# Editing a minibinder against a Butyrivibrio SMI1/KNR4 protein

The target was an SMI1/KNR4 family protein from an unclassified Butyrivibrio.

Target sequence: MNVFNLINKKYKEKISLQEPLNCDDTLPKELIAILGHSNGIMEIMIHPKTGEMMEIGWIIYPYDEIKKWSSYYQNKYGLSGVVFSDDGAGNPFYLFDGKVYEYDPIDNESELIADSLEEFFRN

Starting binder sequence: GEESEELRFIRRKKEAARRILREYDDQVEAIEAVEEILEESDFSPEEADQIKRYAYRRIARYFAAKAAQ

Folding the sequences together gives this model.
């Protein structure tokens, strides 16, 4: 299944889509495909009391943020991979060899989260 | 080595969210608890906003996952 469709199905009305971007880059093909539909995918929440729409974090970073954070974590922490999101606290999610990992800078540890980007978003 | 300001802030955000999700089993109550805790804290406005957004994200995902089971 297309990963963009999995994200859209999982989050439905709780996301904000962006203008598509057709990037000419060596990023993983599944990320290039997502960016071709939306250059980043922002998670939103409606405040239950005020009705305000709140942007609460990137499900998928836009292209510029993918490049920025991949470089940042490589340079500062020696992380090898493509950083495409984070947990909202400062623990990035990254792709390496087709698998999804989460890096914990406090413990300097990576954890295998999913065997593919598709699996990462299926549940 | 000495823990950076960045790492300390990551730790504080995670601790705040864990406390809220452990203590509250209702989404509205959890969201209101975040706001009350931050109002009583000594965080700067910028730090409070970041913690708030992270906590909201954790709450939204937790209760969405709970509703889906």
């Amino acid at each position: 299944m297309n990963v963009f469709n999995l994200i859209n199905k999982k989050y439905k009305e709780k996301i904000s889509l962006q203008e598509p971007l057709n990037c000419d880059d060596t990023l993983p093909k599944e990320l290039i495909a997502i960016l071709g539909h939306s250059n980043g995918i922002m998670e939103i929440m409606i405040h239950p009391k005020t009705g305000e729409m709140m942007e609460i974090g990137w499900i998928i970073y836009p292209y510029d943020e993918i490049k920025k954070w991949s470089s940042y974590y490589q340079n500062k922490y020696g992380l090898s991979g493509v950083v495409f999101s984070d947990d909202g606290a400062g623990n990035p999610f990254y792709l390496f060899d087709g698998k999804v990992y989460e890096y914990d800078p406090i413990d300097n540890e990576s954890e295998l989260i999913a065997d593919s980007l598709e699996e990462f978003f299926r549940n | 080595g000495e823990e950076s300001e960045e790492l300390r802030f990551i730790r504080r955000k995670k601790e705040a969210a864990r406390r809220i999700l452990r203590e509250y089993d209702d989404q509205v109550e959890a969201i209101e608890a975040v706001e009350e805790i931050l109002e009583e804290s000594d965080f700067s406005p910028e730090e409070a906003d970041q913690i708030k957004r992270y906590a909201y994200r954790r709450i939204a995902r937790y209760f969405a996952a709970k509703a889906a089971q």

All structures and changes in binding described here were computed predictions, not laboratory measurements.

## 1. K13Q and R57L

In the starting binder, the first reference, K13 on helix 1 hydrogen-bonded to the backbone of target A89. R57 on helix 3 formed salt bridges with target E43 and D86, alongside packing and backbone hydrogen bonds. The candidate was predicted to bind worse and was dropped. Q13 only grazed target G88 and A89, while L57 touched just target I56. Lost polar contacts probably mattered, though either edit could have been responsible.

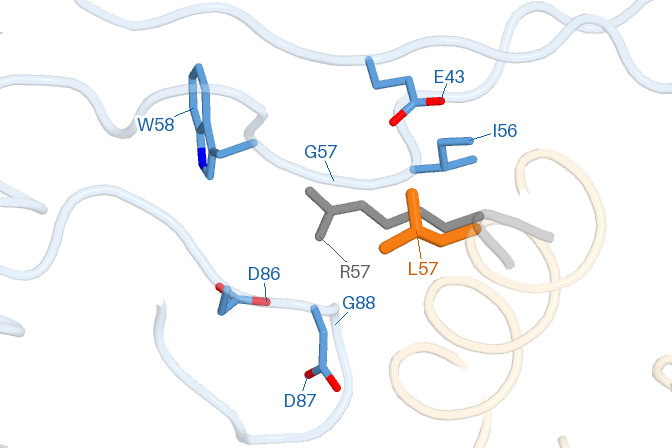
R57L near target E43, I56 and D86, with the old side chain gray, the new one orange and target residues blue. In every panel, a dashed line is a polar contact in that particular model; a bond that most other predictions lack is treated as absent in the text.

## 2. L7Y

L7 on helix 1 rested against target P105 and I106. With tyrosine there, the binder was predicted to bind far worse. It could not be placed reliably on the target, perhaps because the ring was too bulky for this loop surface.

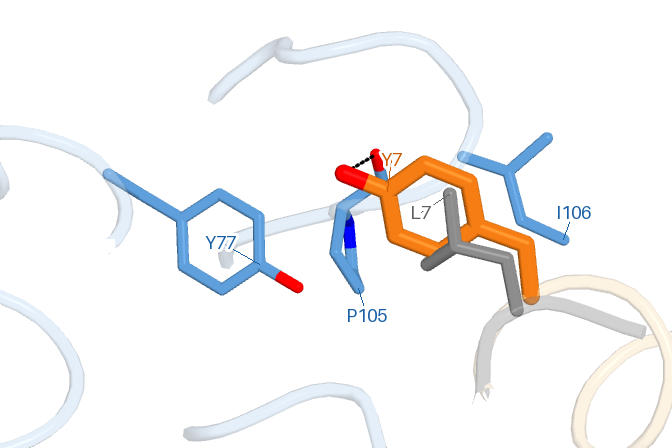
L7Y beside target Y77, P105 and I106.

## 3. L7V

The same leucine, against target P105 and I106, became valine. This candidate was predicted to bind better and became the reference. V7 kept both partners, while binder E6 gained packing against target Y77, and binder I10 against target P105. A smaller hydrophobic side chain may have let helix 1 settle closer, which would also fit the tyrosine result.

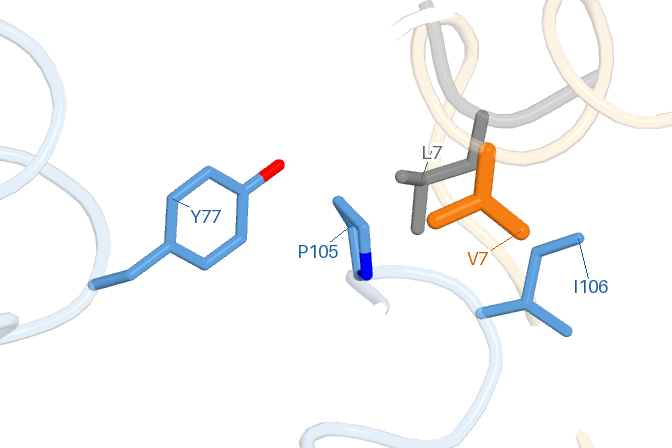
L7V beside target Y77, P105 and I106.

## 4. E6L, V7Y and R57I

E6 on helix 1 hydrogen-bonded to target Y72 and Y77 and paired with target K76. V7 touched target P105 and I106, and R57 engaged target E43 and nearby backbone. The combination was predicted to bind far worse, with no dependable placement. Tyrosine at position 7 had been damaging alone, so the cost of the other edits remained unclear.

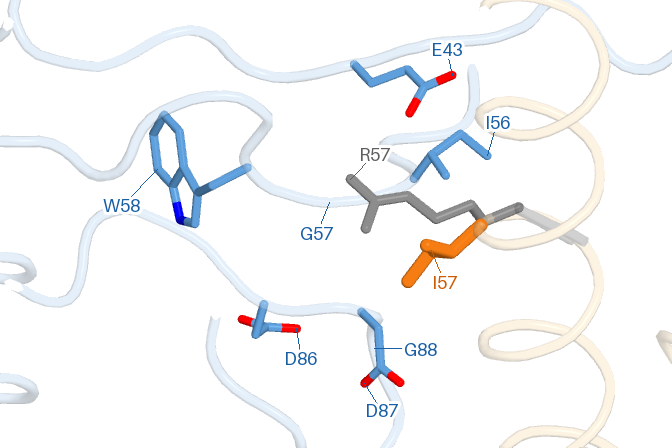
R57I near target E43, I56, W58 and D86.

## 5. E35Q, R53H and R61L

E35 on helix 2 hydrogen-bonded to target H47, while R53 and R61 on helix 3 formed salt bridges with target E55 and E43, respectively. This binder was predicted to bind far worse, and its position on the target was uncertain. Removing positive charge opposite an acidic surface was one plausible cause.

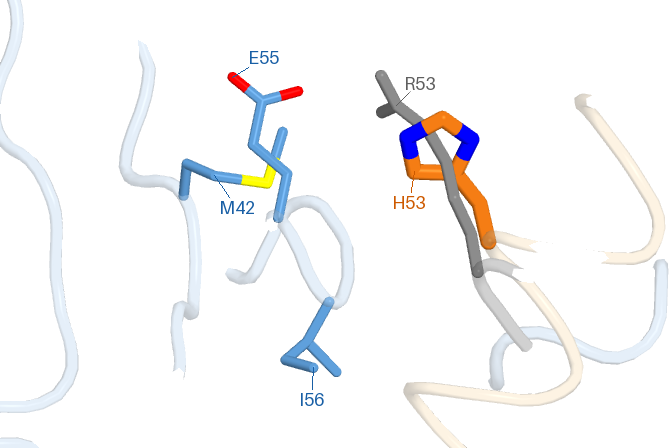
R53H near target M42, E55 and I56.

## 6. E6W and E35S

E6 made polar contacts with target Y72, K76 and Y77, as E35 did with target H47. Replacing both gave a candidate predicted to bind worse. W6 lay against target W69 and hydrogen-bonded to target Y73, while S35 had no lasting partner. The new contacts apparently did not make up for those of the glutamates, or for others lost along helices 2 and 3.

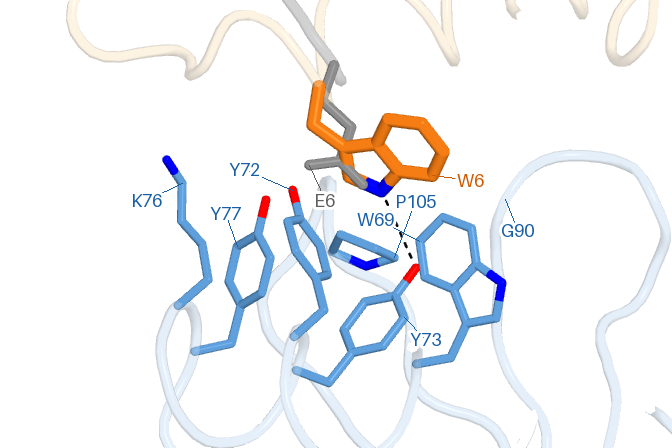
E6W among target W69, Y72, Y73, K76 and Y77.

## 7. E6I, K13L and Y56F

E6 engaged target Y72, K76 and Y77, K13 bonded to the backbone of target A89, and Y56 on helix 3 covered target M45, M54 and I56. The candidate was predicted to bind far worse, and no trustworthy complex emerged. Each edit removed a polar group, so lost hydrogen bonding or charge pairing may have contributed.

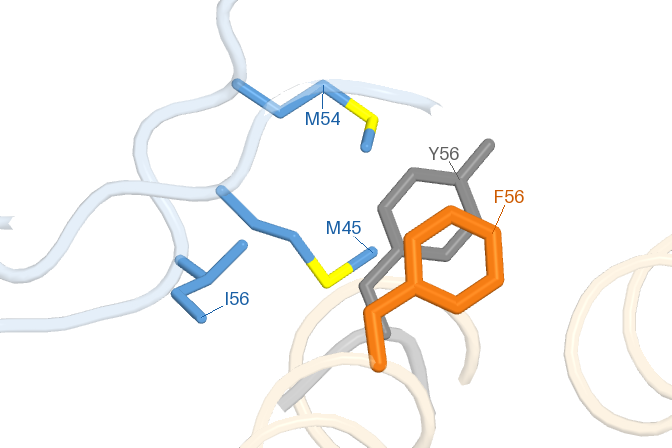
Y56F against target M45, M54 and I56.

## 8. D49K and R53M

On helix 3, D49 had no regular target contact, while R53 paired with target E55 and touched target I56. Predicted to bind better, this candidate became the reference. M53 nestled against target M42 and I56, and the binder's new K49 found no partner. Binder Q27 reached target P48, although binder E35 lost its bond to target H47. Flexible, nonpolar methionine may have suited this hydrophobic patch, but its effect was not separated from the charge reversal.

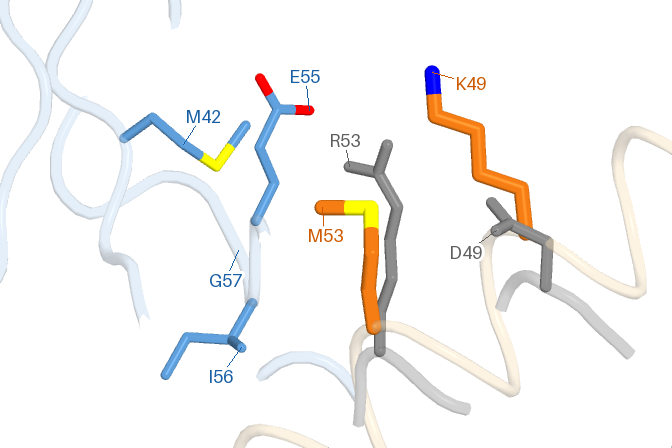
R53M and D49K, with target M42, E55 and I56.

## 9. E6D and M53A

E6 packed against and hydrogen-bonded to target Y72 and Y77 while pairing with target K76, and M53 touched target M42 and I56. With both shortened, the binder was predicted to bind far worse. D6 retained polar contacts with target Y72 and K76 but missed Y77, and A53 touched only target I56. Reach probably mattered at one or both positions, since charge was unchanged.

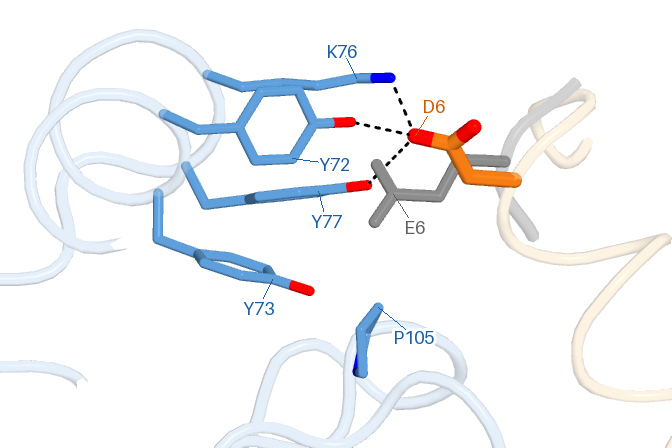
E6D near target Y72, K76 and Y77.

## 10. I51A

I51 on helix 3 had no consistent contact with the target. The alanine version was predicted to bind about as well, and the reference stayed. A51 also lacked a partner, which likely explained the tolerance, even though binder M53 lost touch with target M42.

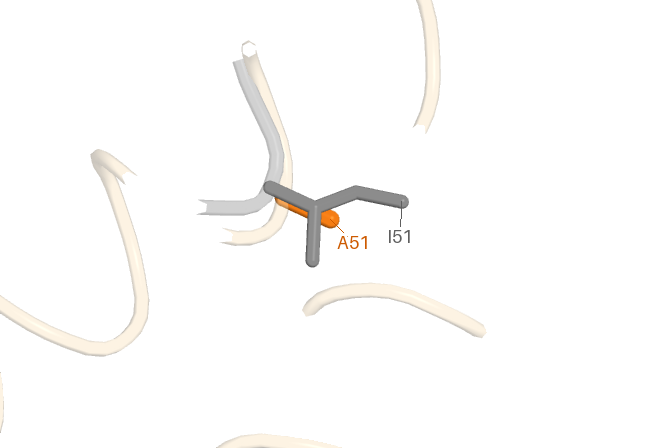
I51A, with no target residue close enough to draw.

## 11. R11L and Y54F

R11 on helix 1 leaned on target I106, and Y54 on helix 3 lay against target G88 and A89. The candidate was predicted to bind far worse. Both replacements kept those partners, so their own contacts did not explain the drop. Helix 1 may have shifted, since binder E6 and I10 lost the packing gained with V7, and binder K13 lost its bond to target A89.

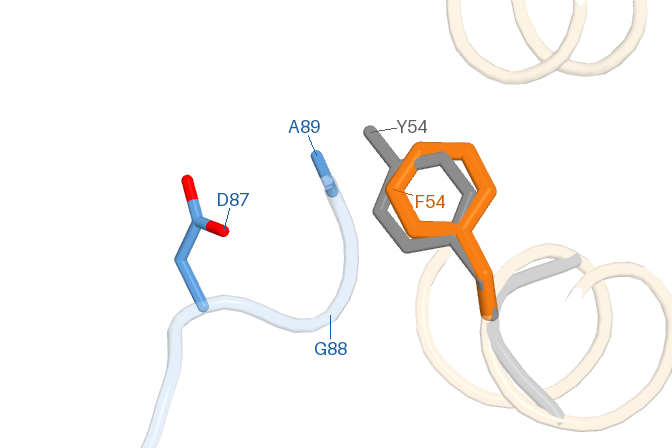
Y54F beside target D87, G88 and A89.

## 12. M53W, R57H and A64Y

Along helix 3, M53 touched target M42 and I56, R57 engaged target E43 and the surrounding backbone, and A64 had no stable partner. This aromatic combination was predicted to bind far worse and could not be positioned with confidence. Histidine lacks arginine's reach and dependable charge, and the other rings may have added crowding.

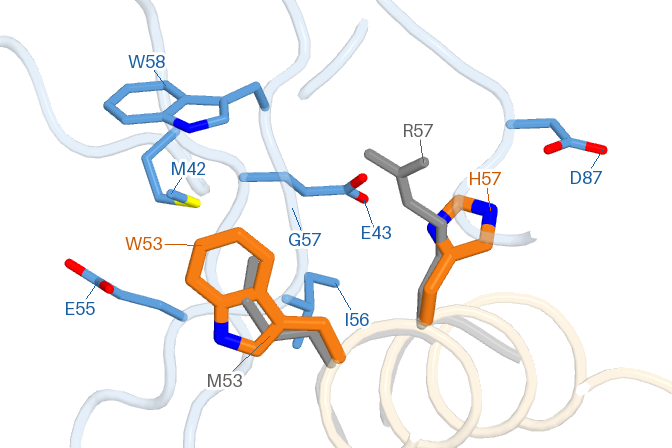
R57H and M53W near target M42, E43, I56 and D87.

## 13. I31N, R57G and R61D

I31 on helix 2 sat against target M45, H47 and P48, while R57 and R61 both paired with target E43. The resulting binder was predicted to bind far worse, and its arrangement on the target was unresolved. Plausible causes included poorer nonpolar packing, a helix loosened by glycine, and repulsion between binder D61 and target E43.

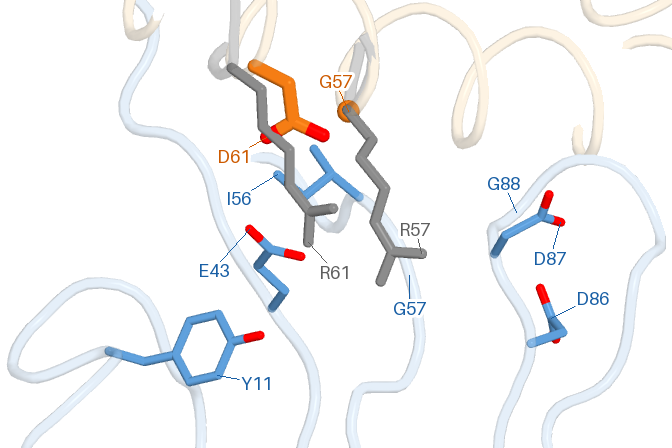
R57G and R61D laid onto the reference's pose, near target Y11, E43 and D86.

## 14. R57Q and A60V

R57 formed a salt bridge with target E43 and bonded to the target backbone at I56, G57, D86 and D87. A60, a turn further along helix 3, touched target M45. The candidate was predicted to bind worse. Q57 hydrogen-bonded to target E43 but lost the backbone bonds, while V60 touched target M45 and I56. The added packing probably could not replace arginine's charge and multiple hydrogen-bond donors.

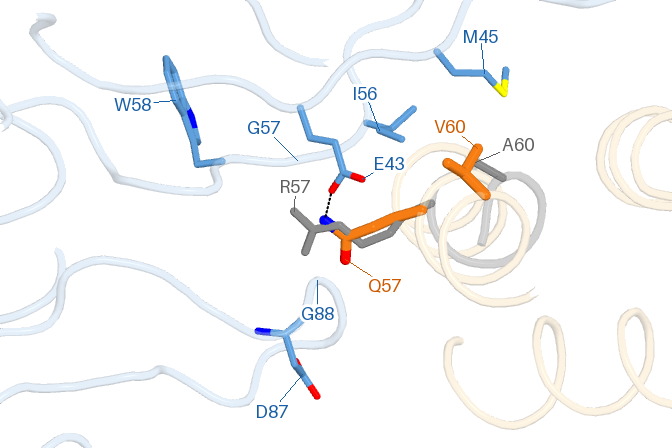
R57Q and A60V near target E43, M45 and I56.

## 15. I31L

I31 contacted target M45, H47 and P48. With leucine, the binder was predicted to bind much as before, and the edit was not kept. L31 met the same residues, suggesting that either branching pattern fitted. Elsewhere, binder E32 regained a salt bridge with target K49, while binder M53 and Y56 lost some packing.

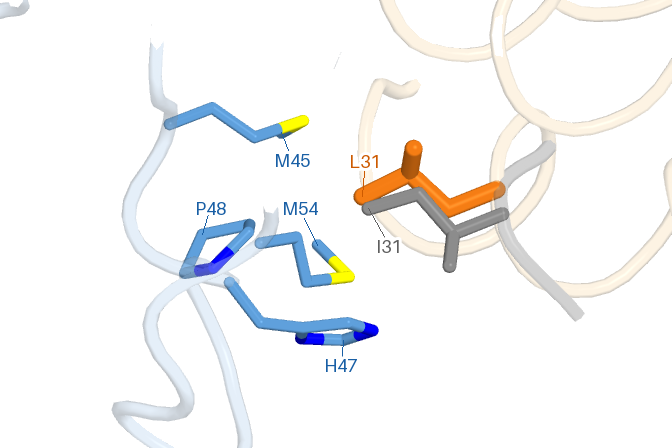
I31L against target M45, H47 and P48.

## 16. A16L, I20V and I31L

A16 and I20 on helix 1 had no persistent target contacts, while I31 touched target M45, H47 and P48. This candidate was predicted to bind better and became the reference. L31 kept those partners, and L16 and V20 remained off the interface. Because I31L alone had made little difference, the helix 1 edits probably contributed, perhaps through the binder's internal packing. The target contacts offered no clear explanation.

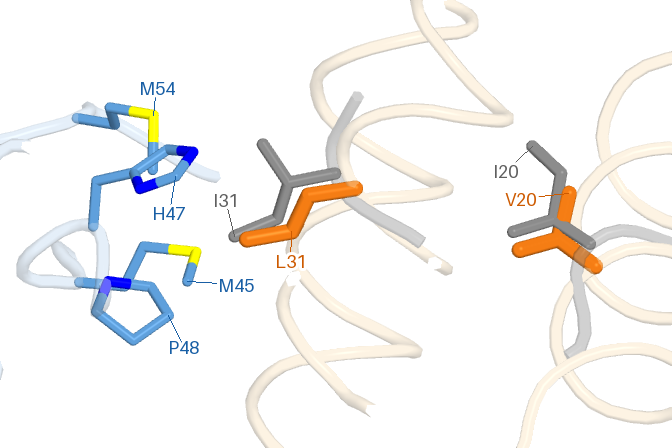
I31L and I20V, with target M45, H47 and P48.

## 17. E36Q

E36 on helix 2 had no regular partner on the target. Predicted binding was essentially unchanged, so the reference stood. Q36 made no lasting contact either, suggesting that this charge mattered little.

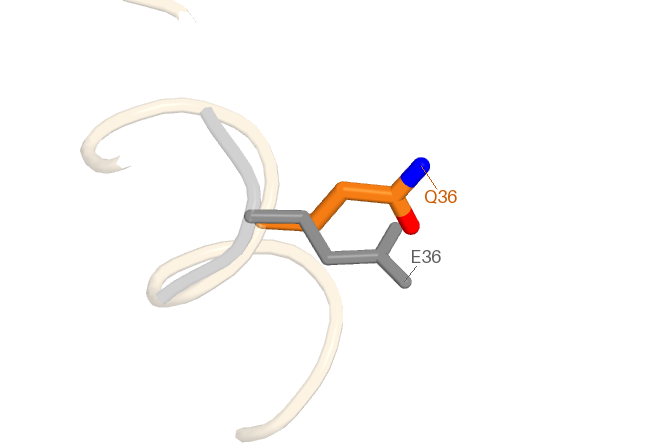
E36Q, with no target residue near enough to show.

## 18. F9L, E32D and E39A

E32 on helix 2 paired with target K49, whereas F9 on helix 1 and E39 on helix 2 lacked stable target contacts. The candidate was predicted to bind about equally well and was not adopted. The shorter D32 only brushed target K49, suggesting that this salt bridge was dispensable.

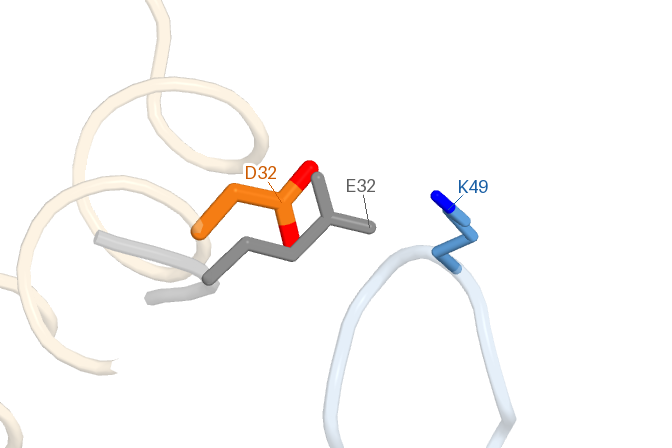
E32D beside target K49.

## 19. R18E, R58M and A60S

R18 on helix 1 and R58 on helix 3 made no sustained target contact, while A60 touched target M45. Predicted binding stayed about level, and the reference was retained. S60 still met target M45, probably because serine is also small, and the other new side chains stayed off the interface.

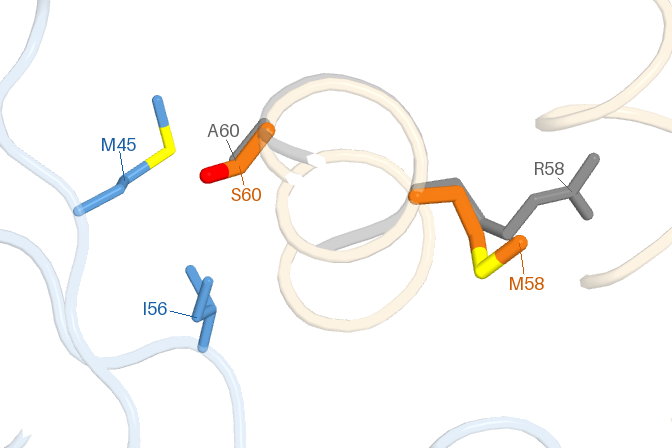
A60S and R58M, with target M45 and I56.

## The resulting design

Candidate 16 was the best overall and was predicted to bind far better than the starting binder, with a confidently modelled interface. It carried L7V, A16L, I20V, I31L, D49K and R53M.

Final binder sequence: GEESEEVRFIRRKKELARRVLREYDDQVEALEAVEEILEESDFSPEEAKQIKMYAYRRIARYFAAKAAQ

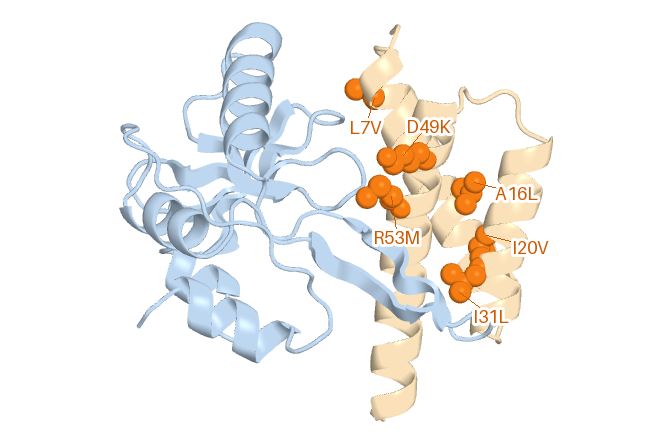
The final complex, with the target pale blue, the binder pale orange and side chains that differ from the start as orange spheres.

## What the predictions favor

On helix 1, the predictions favored a compact hydrophobic residue at position 7, joining binder I10 against target P105 and I106. Glutamate at position 6 suited target Y72, K76 and Y77, while lysine at 13 supplied a hydrogen bond to the backbone of target A89.

On helix 2, they favored leucine or isoleucine at position 31, against target M45, H47 and P48. The polar contacts of binder E32 and E35 appeared less important.

On helix 3, they favored arginine at 57, reaching target E43 and the backbone around target G57 and D86, with binder R61 sharing that glutamate. Every candidate replacing binder E6, R57 or R61 was predicted to bind worse or far worse, although each carried other edits too. Packing came from methionine at 53 against target I56, tyrosine at 54 against target G88 and A89, and tyrosine at 56 with a small residue at 60 against target M45.

The clearest thing to avoid was tyrosine at position 7. The predictions also disfavored shortening positions 6 and 53 together, and pairing R11L with Y54F, even though those replacements still touched the target.